Interviewer: A lone tryptophan sits beside a cluster of phenylalanines on our target, a helix-turn-helix transcriptional regulator from an unclassified Leisingera. Facing it is a 92-residue helical minibinder.

The target sequence is: MQTGDLAALSGRSVPTFNREFRRIFGASPAQWRKQRKLDQAKGLLENTREAVTGIGLAVGYDSTSHFISAFKKQFGMTPGQFRAAIAAADP

The starting binder is: SKDLLIEELLADVEKMLNEYFTPEEMKEVEEFGKTNPEMKQALIVLESFSAYLIQKVKDNPNMSDEEIRKDILETFDHILRYIREKYEEHLQ

Co-folded model of the target and the binder:
């Protein structure tokens, strides 16, 4: 496959991409991207002192309440609870 | 402005592809895909990516260039890592 081949393949369909991506990775591209953003937020909570609101914005959430809900759904606790748990485990 | 972003993103993903695979390795991957269903499916995803990229830019006019670039490159990187892992398993 040559350098220009991806551009030449632009005639492939988006439904084909979404279907085959899901078959390989077990999640749609949108679902995977959401999980990725929340994993990045988890890393920021572990490695920085940034406020929860700032972390939500940094990973692409417009709403702090939506970020907190999504994070809790994925990890079983709020971002604030997660940070408190890390602090207790690593005194 | 969107056409320019699309051209830049297409160039970025081509550069990333060339960082993961030499042309010789890519020929081997394509040949392996003729007989391995998982690699064949992965190559279909790879070949479809430009359509996904273009549609994502056009469908998200309010997304910043930085945000859409990050999403595109991370998604493509995820695909390339999978193909690389399968290729390396094949070599063993």
């Amino acid at each position: 496959m040559q350098t220009g081949d991806l551009a030449a393949l632009s005639g492939r369909s988006v439904p084909t991409f979404n279907r085959e991506f899901r078959r390989i990775f077990g999640a749609s591209p949108a679902q995977w991207r959401k999980q990725r953003k929340l994993d990045q937020a988890k890393g920021l909570l572990e490695n920085t002192r940034e406020a929860v609101t700032g972390i939500g914005l940094a990973v692409g959430y417009d709403s702090t309440s939506h970020f907190i809900s999504a994070f809790k759904k994925q990890f079983g606790m709020t971002p604030g609870q997660f940070r408190a748990a890390i602090a207790a485990a690593d005194p | 402005s969107k056409d320019l972003l699309i051209e830049e993103l297409l160039a970025d993903v081509e550069k990333m592809l060339n960082e993961y695979f030499t042309p010789e390795e890519m020929k081997e991957v394509e040949e392996f895909g003729k007989t391995n269903p998982e690699m064949k499916q992965a190559l279909i995803v790879l070949e479809s990516f430009s359509a996904y990229l273009i549609q994502k830019v056009k469908d998200n006019p309010n997304m910043s260039d930085e945000e859409i670039r990050k999403d595109i490159l991370e998604t493509f990187d995820h695909i390339l890592r999978y193909i690389r892992e399968k290729y390396e398993e094949h070599l063993q």

What kind of evidence do we have?

Designer: Every structure and binding outcome here comes from a computational prediction, and none is measured. Each variant is compared with the template, meaning the best design so far.

Interviewer: Binder Tyr52, in helix 3, rests against target Phe17 and Pro29. How does predicted affinity change with Tyr52→Ala?

Designer: It falls sharply, and the model cannot place the binder with confidence. Alanine removes the whole ring, which probably leaves that hydrophobic patch uncovered.

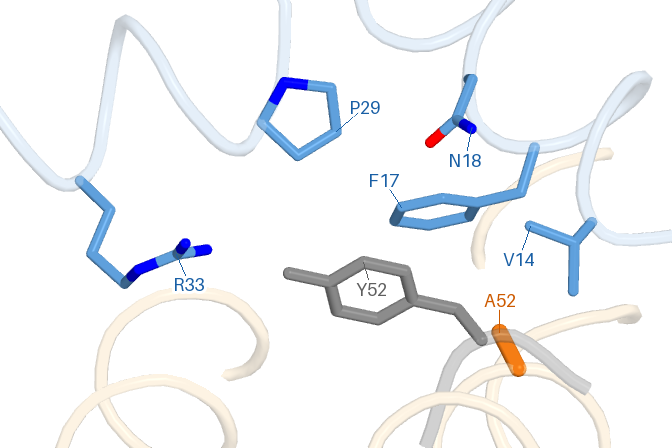
Tyr52→Ala overlaid on the template's pose near target Phe17 and Pro29, with the old side chain gray, the new one orange and target residues blue. In every panel, a dashed line is a polar contact in that particular model; the text goes by what most predictions agree on, which may be fewer bonds.

Interviewer: Binder Tyr82, in helix 4, lies on target Ile24 and Phe25. Does Tyr82→Asp reduce binding?

Designer: Yes, it reduces predicted binding, and the pose becomes uncertain. A short, charged side chain is likely a poor partner for these greasy residues.

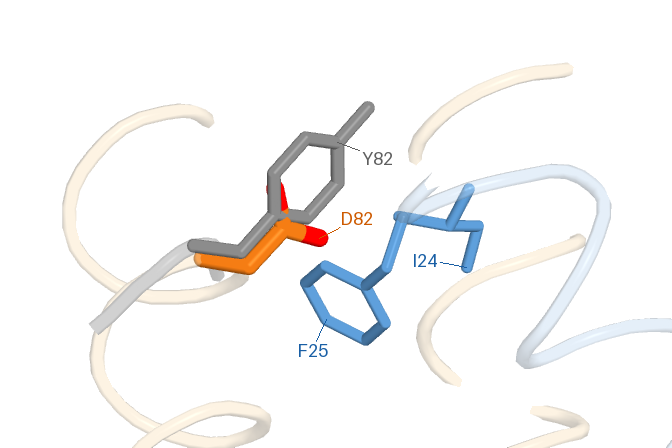
Tyr82→Asp beside target Ile24 and Phe25.

Interviewer: Binder Gln41, in helix 3, touches target Ile24. Where does Gln41→His belong: stronger, weaker or no change?

Designer: Stronger, by prediction, so it becomes the template. The histidine hydrogen-bonds to target Glu20 and leans on Arg23. Its ring offers both a flat face and polar nitrogens, which seems to suit this charged edge of the site.

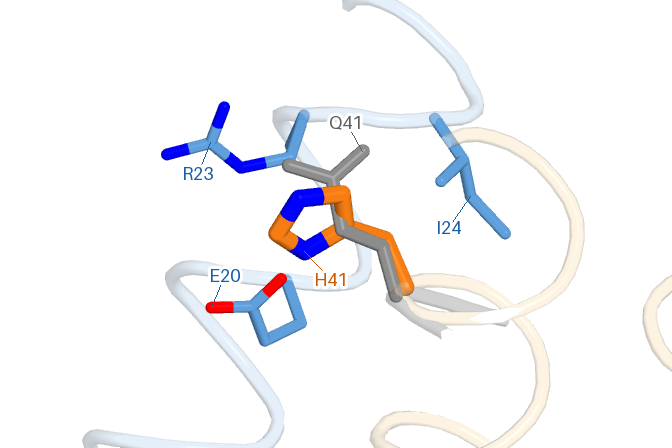
Gln41→His with target Glu20, Arg23 and Ile24.

Interviewer: Take Lys27→His, Glu38→Ile, Phe49→Leu and Glu74→Pro together. Binder Lys27 grazes target Gln2, Glu38 has no stable partner, Phe49 meets target Phe17, and Glu74 forms salt bridges with target Arg33 and Arg36. If I'm considering ordering this variant, is it better or worse than the template?

Designer: Worse; predicted binding drops. His27 and Ile38 make no lasting contact, and Leu49 still meets target Phe17. Pro74 touches target Arg36 without the salt bridges, and binder helix 1 loses contacts. Proline removes a charge and may distort helix 4, but its share of the loss isn't isolated.

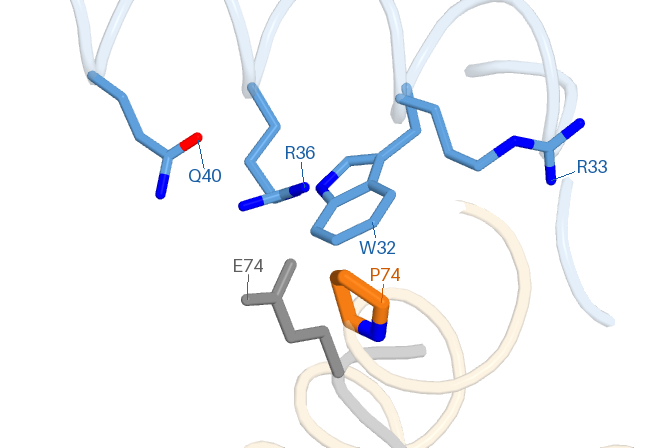
Glu74→Pro near target Arg33 and Arg36.

Interviewer: Binder Glu67, in helix 4, only brushes target Lys37. Weaker or stronger with Glu67→Arg?

Designer: Neither, in the prediction, so the template stays. The arginine just skims target Gly60. This position seems too peripheral here for a charge reversal to matter.

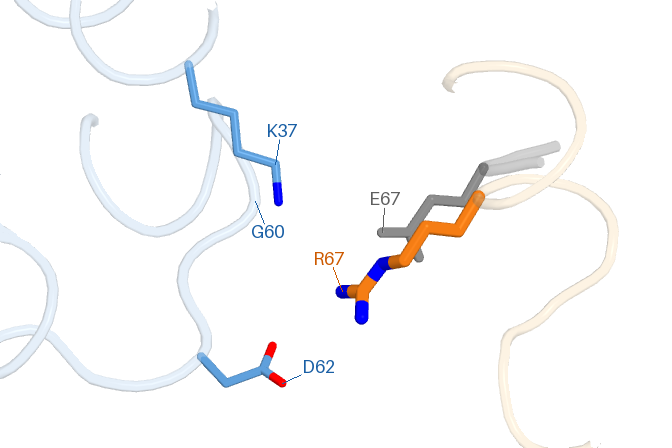
Glu67→Arg near target Lys37 and Gly60.

Interviewer: Binder Glu47, in helix 3, contacts target Leu9 and forms a salt bridge with Arg12. What happens to predicted affinity with Glu47→Gly?

Designer: It holds about steady, and the template is unchanged. Glycine hardly reaches target Arg12, while binder helix 1 loses some contacts and gains one with target Met1. The salt bridge appears dispensable.

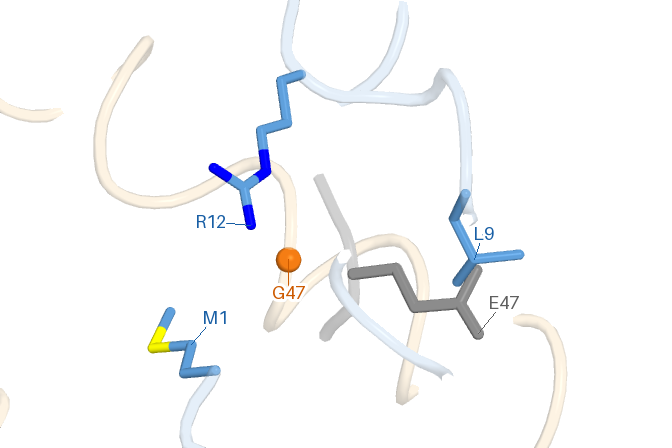
Glu47→Gly with target Leu9 and Arg12.

Interviewer: Binder Lys70, in helix 4, makes glancing contact with target Gln40. Does Lys70→Ala reduce binding?

Designer: No, predicted binding holds, and we keep the template. Alanine sits at the fringe of target Arg33. Some helix 1 contacts disappear again without evident cost, and the lysine probably contributes little.

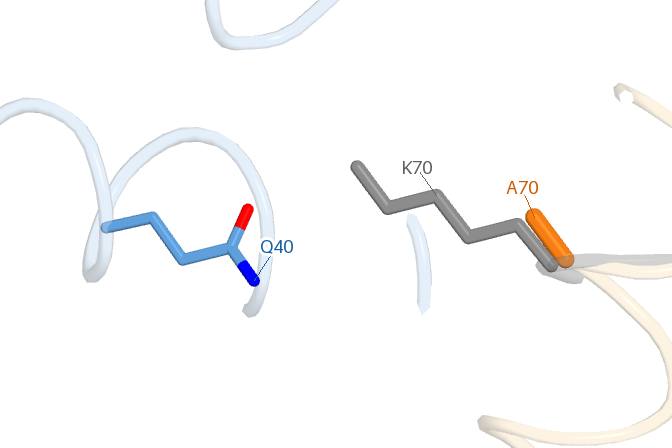
Lys70→Ala beside target Gln40.

Interviewer: Back to binder Glu47, against target Leu9 and Arg12. Would you class Glu47→Ile as stronger, weaker or no change?

Designer: A weaker binder, as modelled. Isoleucine lies against target Arg12, and helix 1 loses hydrogen bonds to the target's N-terminal region. Losing the salt bridge cannot be the whole explanation, since glycine loses it too. A bulky, branched side chain may fit poorly beside this loop.

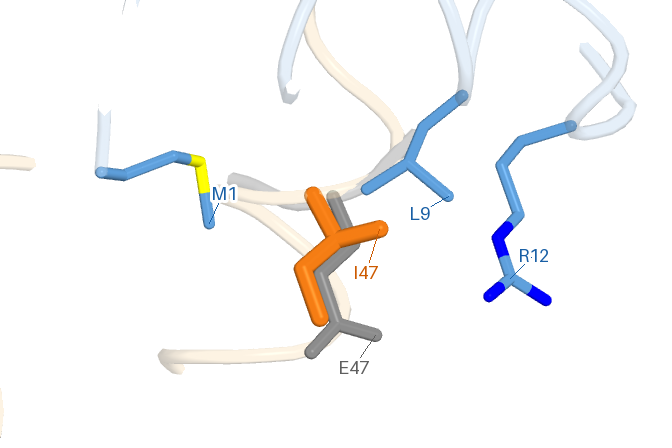
Glu47→Ile with target Leu9 and Arg12.

Interviewer: Binder His41 hydrogen-bonds to target Glu20 and rests on Arg23. Suppose I'm weighing an order for His41→Phe. Better or worse?

Designer: Far worse; predicted binding plunges, and no reliable pose emerges. Phenylalanine keeps a ring but lacks the nitrogens, which suggests that histidine's polar character matters here.

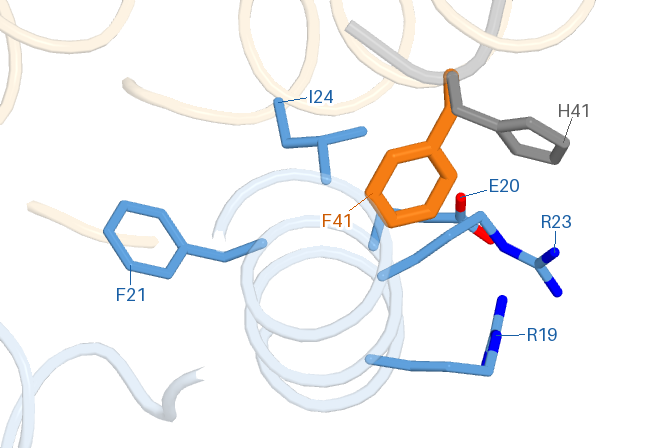
His41→Phe overlaid on the template's pose near target Glu20, Arg23 and Ile24.

Interviewer: Now combine Glu47→Gly, Glu67→Arg, Asp71→Glu and Thr75→Leu. Binder Glu47 pairs with target Arg12 and Glu67 brushes target Lys37. In helix 4, Asp71 forms a salt bridge with target Arg33, and Thr75 touches target Phe21. Weaker or stronger?

Designer: Stronger in the model, and all four pass into the template. Leu75 nestles among target Phe17, Phe21 and Trp32, while Glu71 contacts Arg33 and makes a backbone hydrogen bond with it. Gly47 has only faint contacts, and Arg67 sits near the like charge of target Lys37.

Those last two are each neutral alone, so leucine filling the aromatic cluster is an appealing explanation. Still, no variant separates it from its companions.

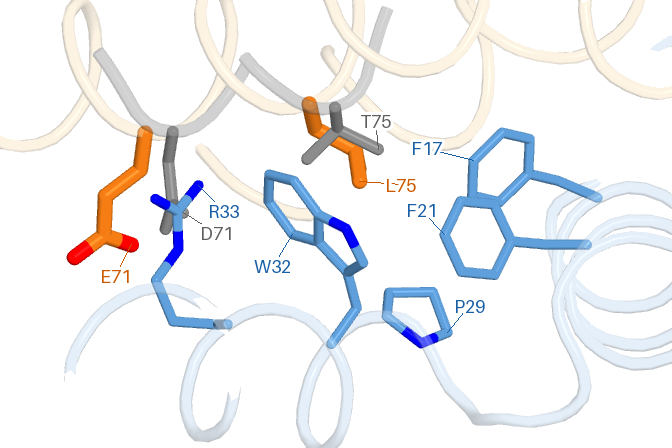
Thr75→Leu and Asp71→Glu with target Phe17, Phe21, Trp32 and Arg33.

Interviewer: Consider His41→Glu, Val45→Asn, Ser48→Phe and Phe49→Val, all in helix 3. Binder His41 engages target Glu20, Arg23 and Ile24. Val45 lies on target Phe17, Glu20 and Phe21, and Ser48 and Phe49 both meet target Phe17. How does predicted affinity respond?

Designer: It falls steeply, with no trustworthy pose. Glu41 could repel target Glu20, Asn45 brings polarity to a hydrophobic surface, Phe48 may crowd the site, and Val49 covers less of it. Any of these could contribute.

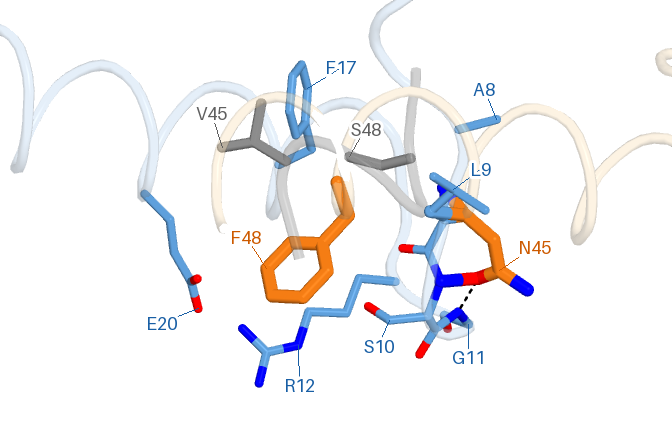
Ser48→Phe and Val45→Asn near target Arg12, Phe17 and Glu20.

Interviewer: Try Glu38→Lys, Val45→Ala, Tyr52→Phe and His78→Gln. Binder Glu38 grazes target Ile24, Val45 meets target Phe17, Glu20 and Phe21, and Tyr52 covers target Phe17 and Pro29. His78, in helix 4, rests on target Phe25 and Trp32 and hydrogen-bonds to the tryptophan. Does this set reduce binding?

Designer: Yes, the predicted reduction is large. Lys38 and Phe52 keep their predecessors' contacts. Ala45 no longer reaches target Phe21, Gln78 loses the hydrogen bond to target Trp32, and binder Leu75 shifts from target Phe17 toward Pro29. Looser packing around the aromatic cluster is plausible, though no single substitution can be blamed.

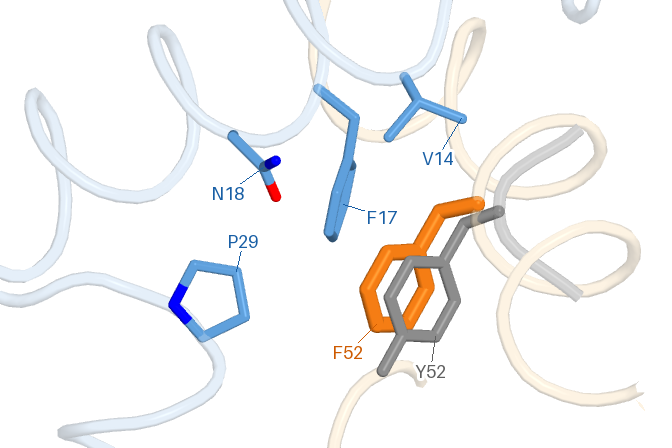
Tyr52→Phe with target Phe17 and Pro29.

Interviewer: Binder Lys56, in helix 3, has no persistent target contact in this template. Sort Lys56→Glu: stronger, weaker or no change?

Designer: A stronger predicted binder, and the new template. Glu56 forms a salt bridge with target Arg33. The starting design has the lysine close to that arginine, so the substitution probably trades an unfavorable charge for an attractive one. Binder Arg67 also leaves target Lys37, touching Val59 and hydrogen-bonding to the backbone of Ala58.

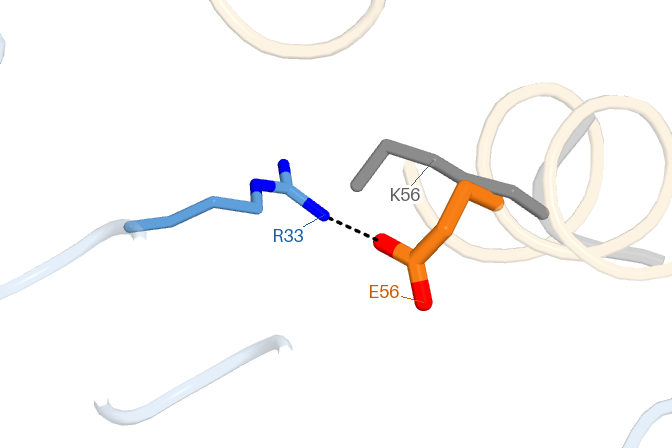
Lys56→Glu beside target Arg33.

Interviewer: What about ordering Pro23→Lys, Ile44→Val, Ala51→Thr and Glu56→Tyr together? Binder Pro23 has no regular partner. Ile44 touches target Glu20 and makes a backbone hydrogen bond with Ser10, Ala51 meets target Ser13, and Glu56 pairs with target Arg33. Better or worse?

Designer: Worse; expected binding declines. Lys23 stays unengaged, and Val44 touches target Ser10 and Glu20 without the hydrogen bond. Thr51 gains one to the backbone of target Arg12. Tyr56 lies against target Arg33 but cannot form a salt bridge. That loss fits the previous result, though the other substitutions may matter too.

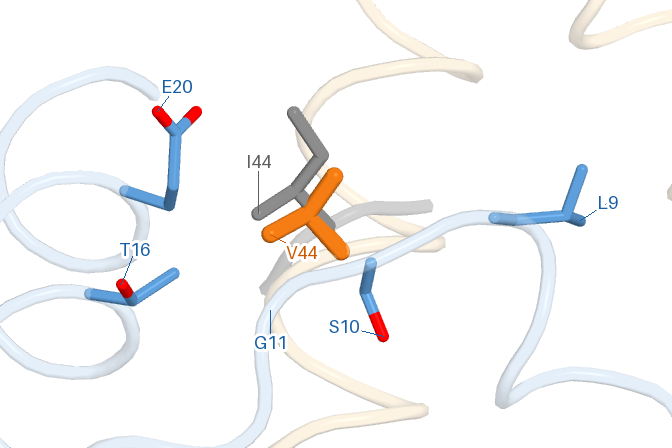
Ile44→Val near target Ser10 and Glu20.

Interviewer: Take His41→Phe, Ser48→Met, Arg67→Ile and His78→Val. Binder His41 hydrogen-bonds to target Glu20 and Arg23, Arg67 to the backbone of target Ala58, and His78 to target Trp32. Ser48 touches target Phe17. Weaker or stronger?

Designer: Much weaker, by prediction. Phe41 rests on target Arg23 and Ile24, Met48 spreads over Pro15, Thr16 and Phe17, Val78 stays on Phe25 and Trp32, and Ile67 skims Gly60. All the hydrogen bonds you list are gone, and added hydrophobic contact apparently doesn't compensate. His41→Phe is very costly alone, so it might account for much of this.

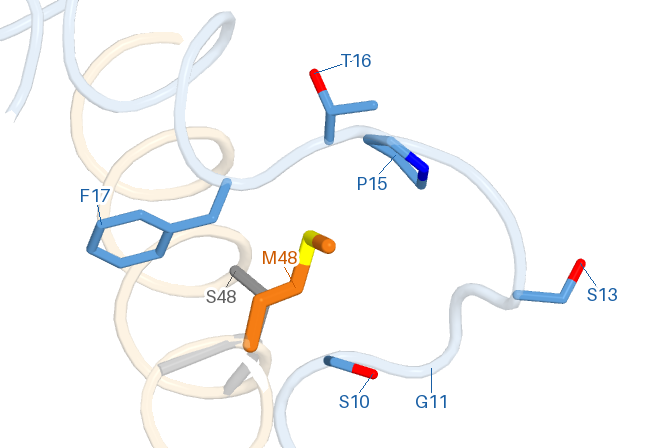
Ser48→Met with target Pro15, Thr16 and Phe17.

Interviewer: Binder Tyr52 covers target Phe17 and Pro29, and now also hydrogen-bonds to Arg33. Describe the change in predicted affinity with Tyr52→Ile.

Designer: It falls a long way. Isoleucine meets target Val14 and Phe17 but loses Pro29 and Arg33. Together with the alanine result, this suggests the position needs a ring's reach and flat shape, beyond simple hydrophobicity.

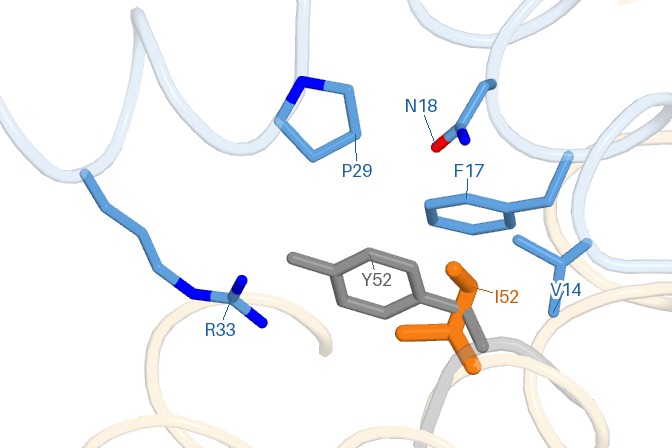
Tyr52→Ile with target Val14, Phe17, Pro29 and Arg33.

Interviewer: Which design comes out best overall?

Designer: The template carrying Gln41→His, Glu47→Gly, Lys56→Glu, Glu67→Arg, Asp71→Glu and Thr75→Leu. It is predicted to bind far better than the start, with a confidently modelled interface.

Its sequence is: SKDLLIEELLADVEKMLNEYFTPEEMKEVEEFGKTNPEMKHALIVLGSFSAYLIQEVKDNPNMSDERIRKEILELFDHILRYIREKYEEHLQ

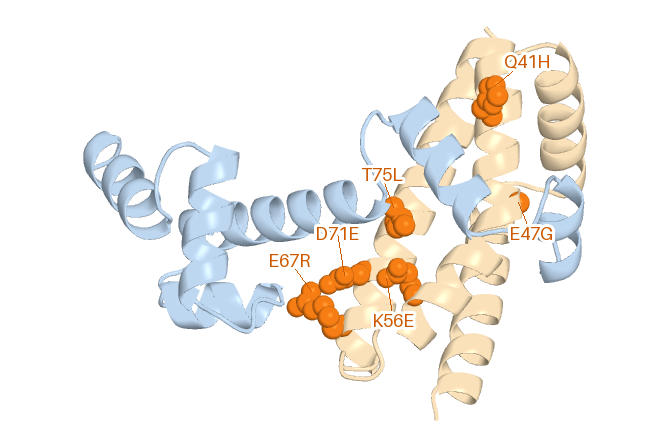
The final complex, with the target pale blue, the binder pale orange and side chains that differ from the start as orange spheres.

Interviewer: So what does this target want from a binder?

Designer: The predictions favor close hydrophobic packing by helices 3 and 4 over target Phe17, Phe21, Phe25 and Trp32. Binder Tyr52 and Tyr82 have direct support from single substitutions. Val45, Phe49, Leu75 and His78 fill out that surface, though they change only in combinations, and Ile79 is untested.

Around that core, the predictions favor matched polar groups: histidine at binder position 41 for target Glu20 and Arg23, and glutamate at 56 for target Arg33. Binder Glu71 and Glu74 add salt bridges along the basic stretch of target Arg33, Arg36 and Lys37. Positions 67 and 70 look tolerant, and 47 accepts glycine.

They disfavor alanine or isoleucine at binder position 52, aspartate at 82, phenylalanine at 41 and isoleucine at 47. Less certainly, they argue against proline at 74, bulk at 48, and giving up the hydrogen bond to target Trp32.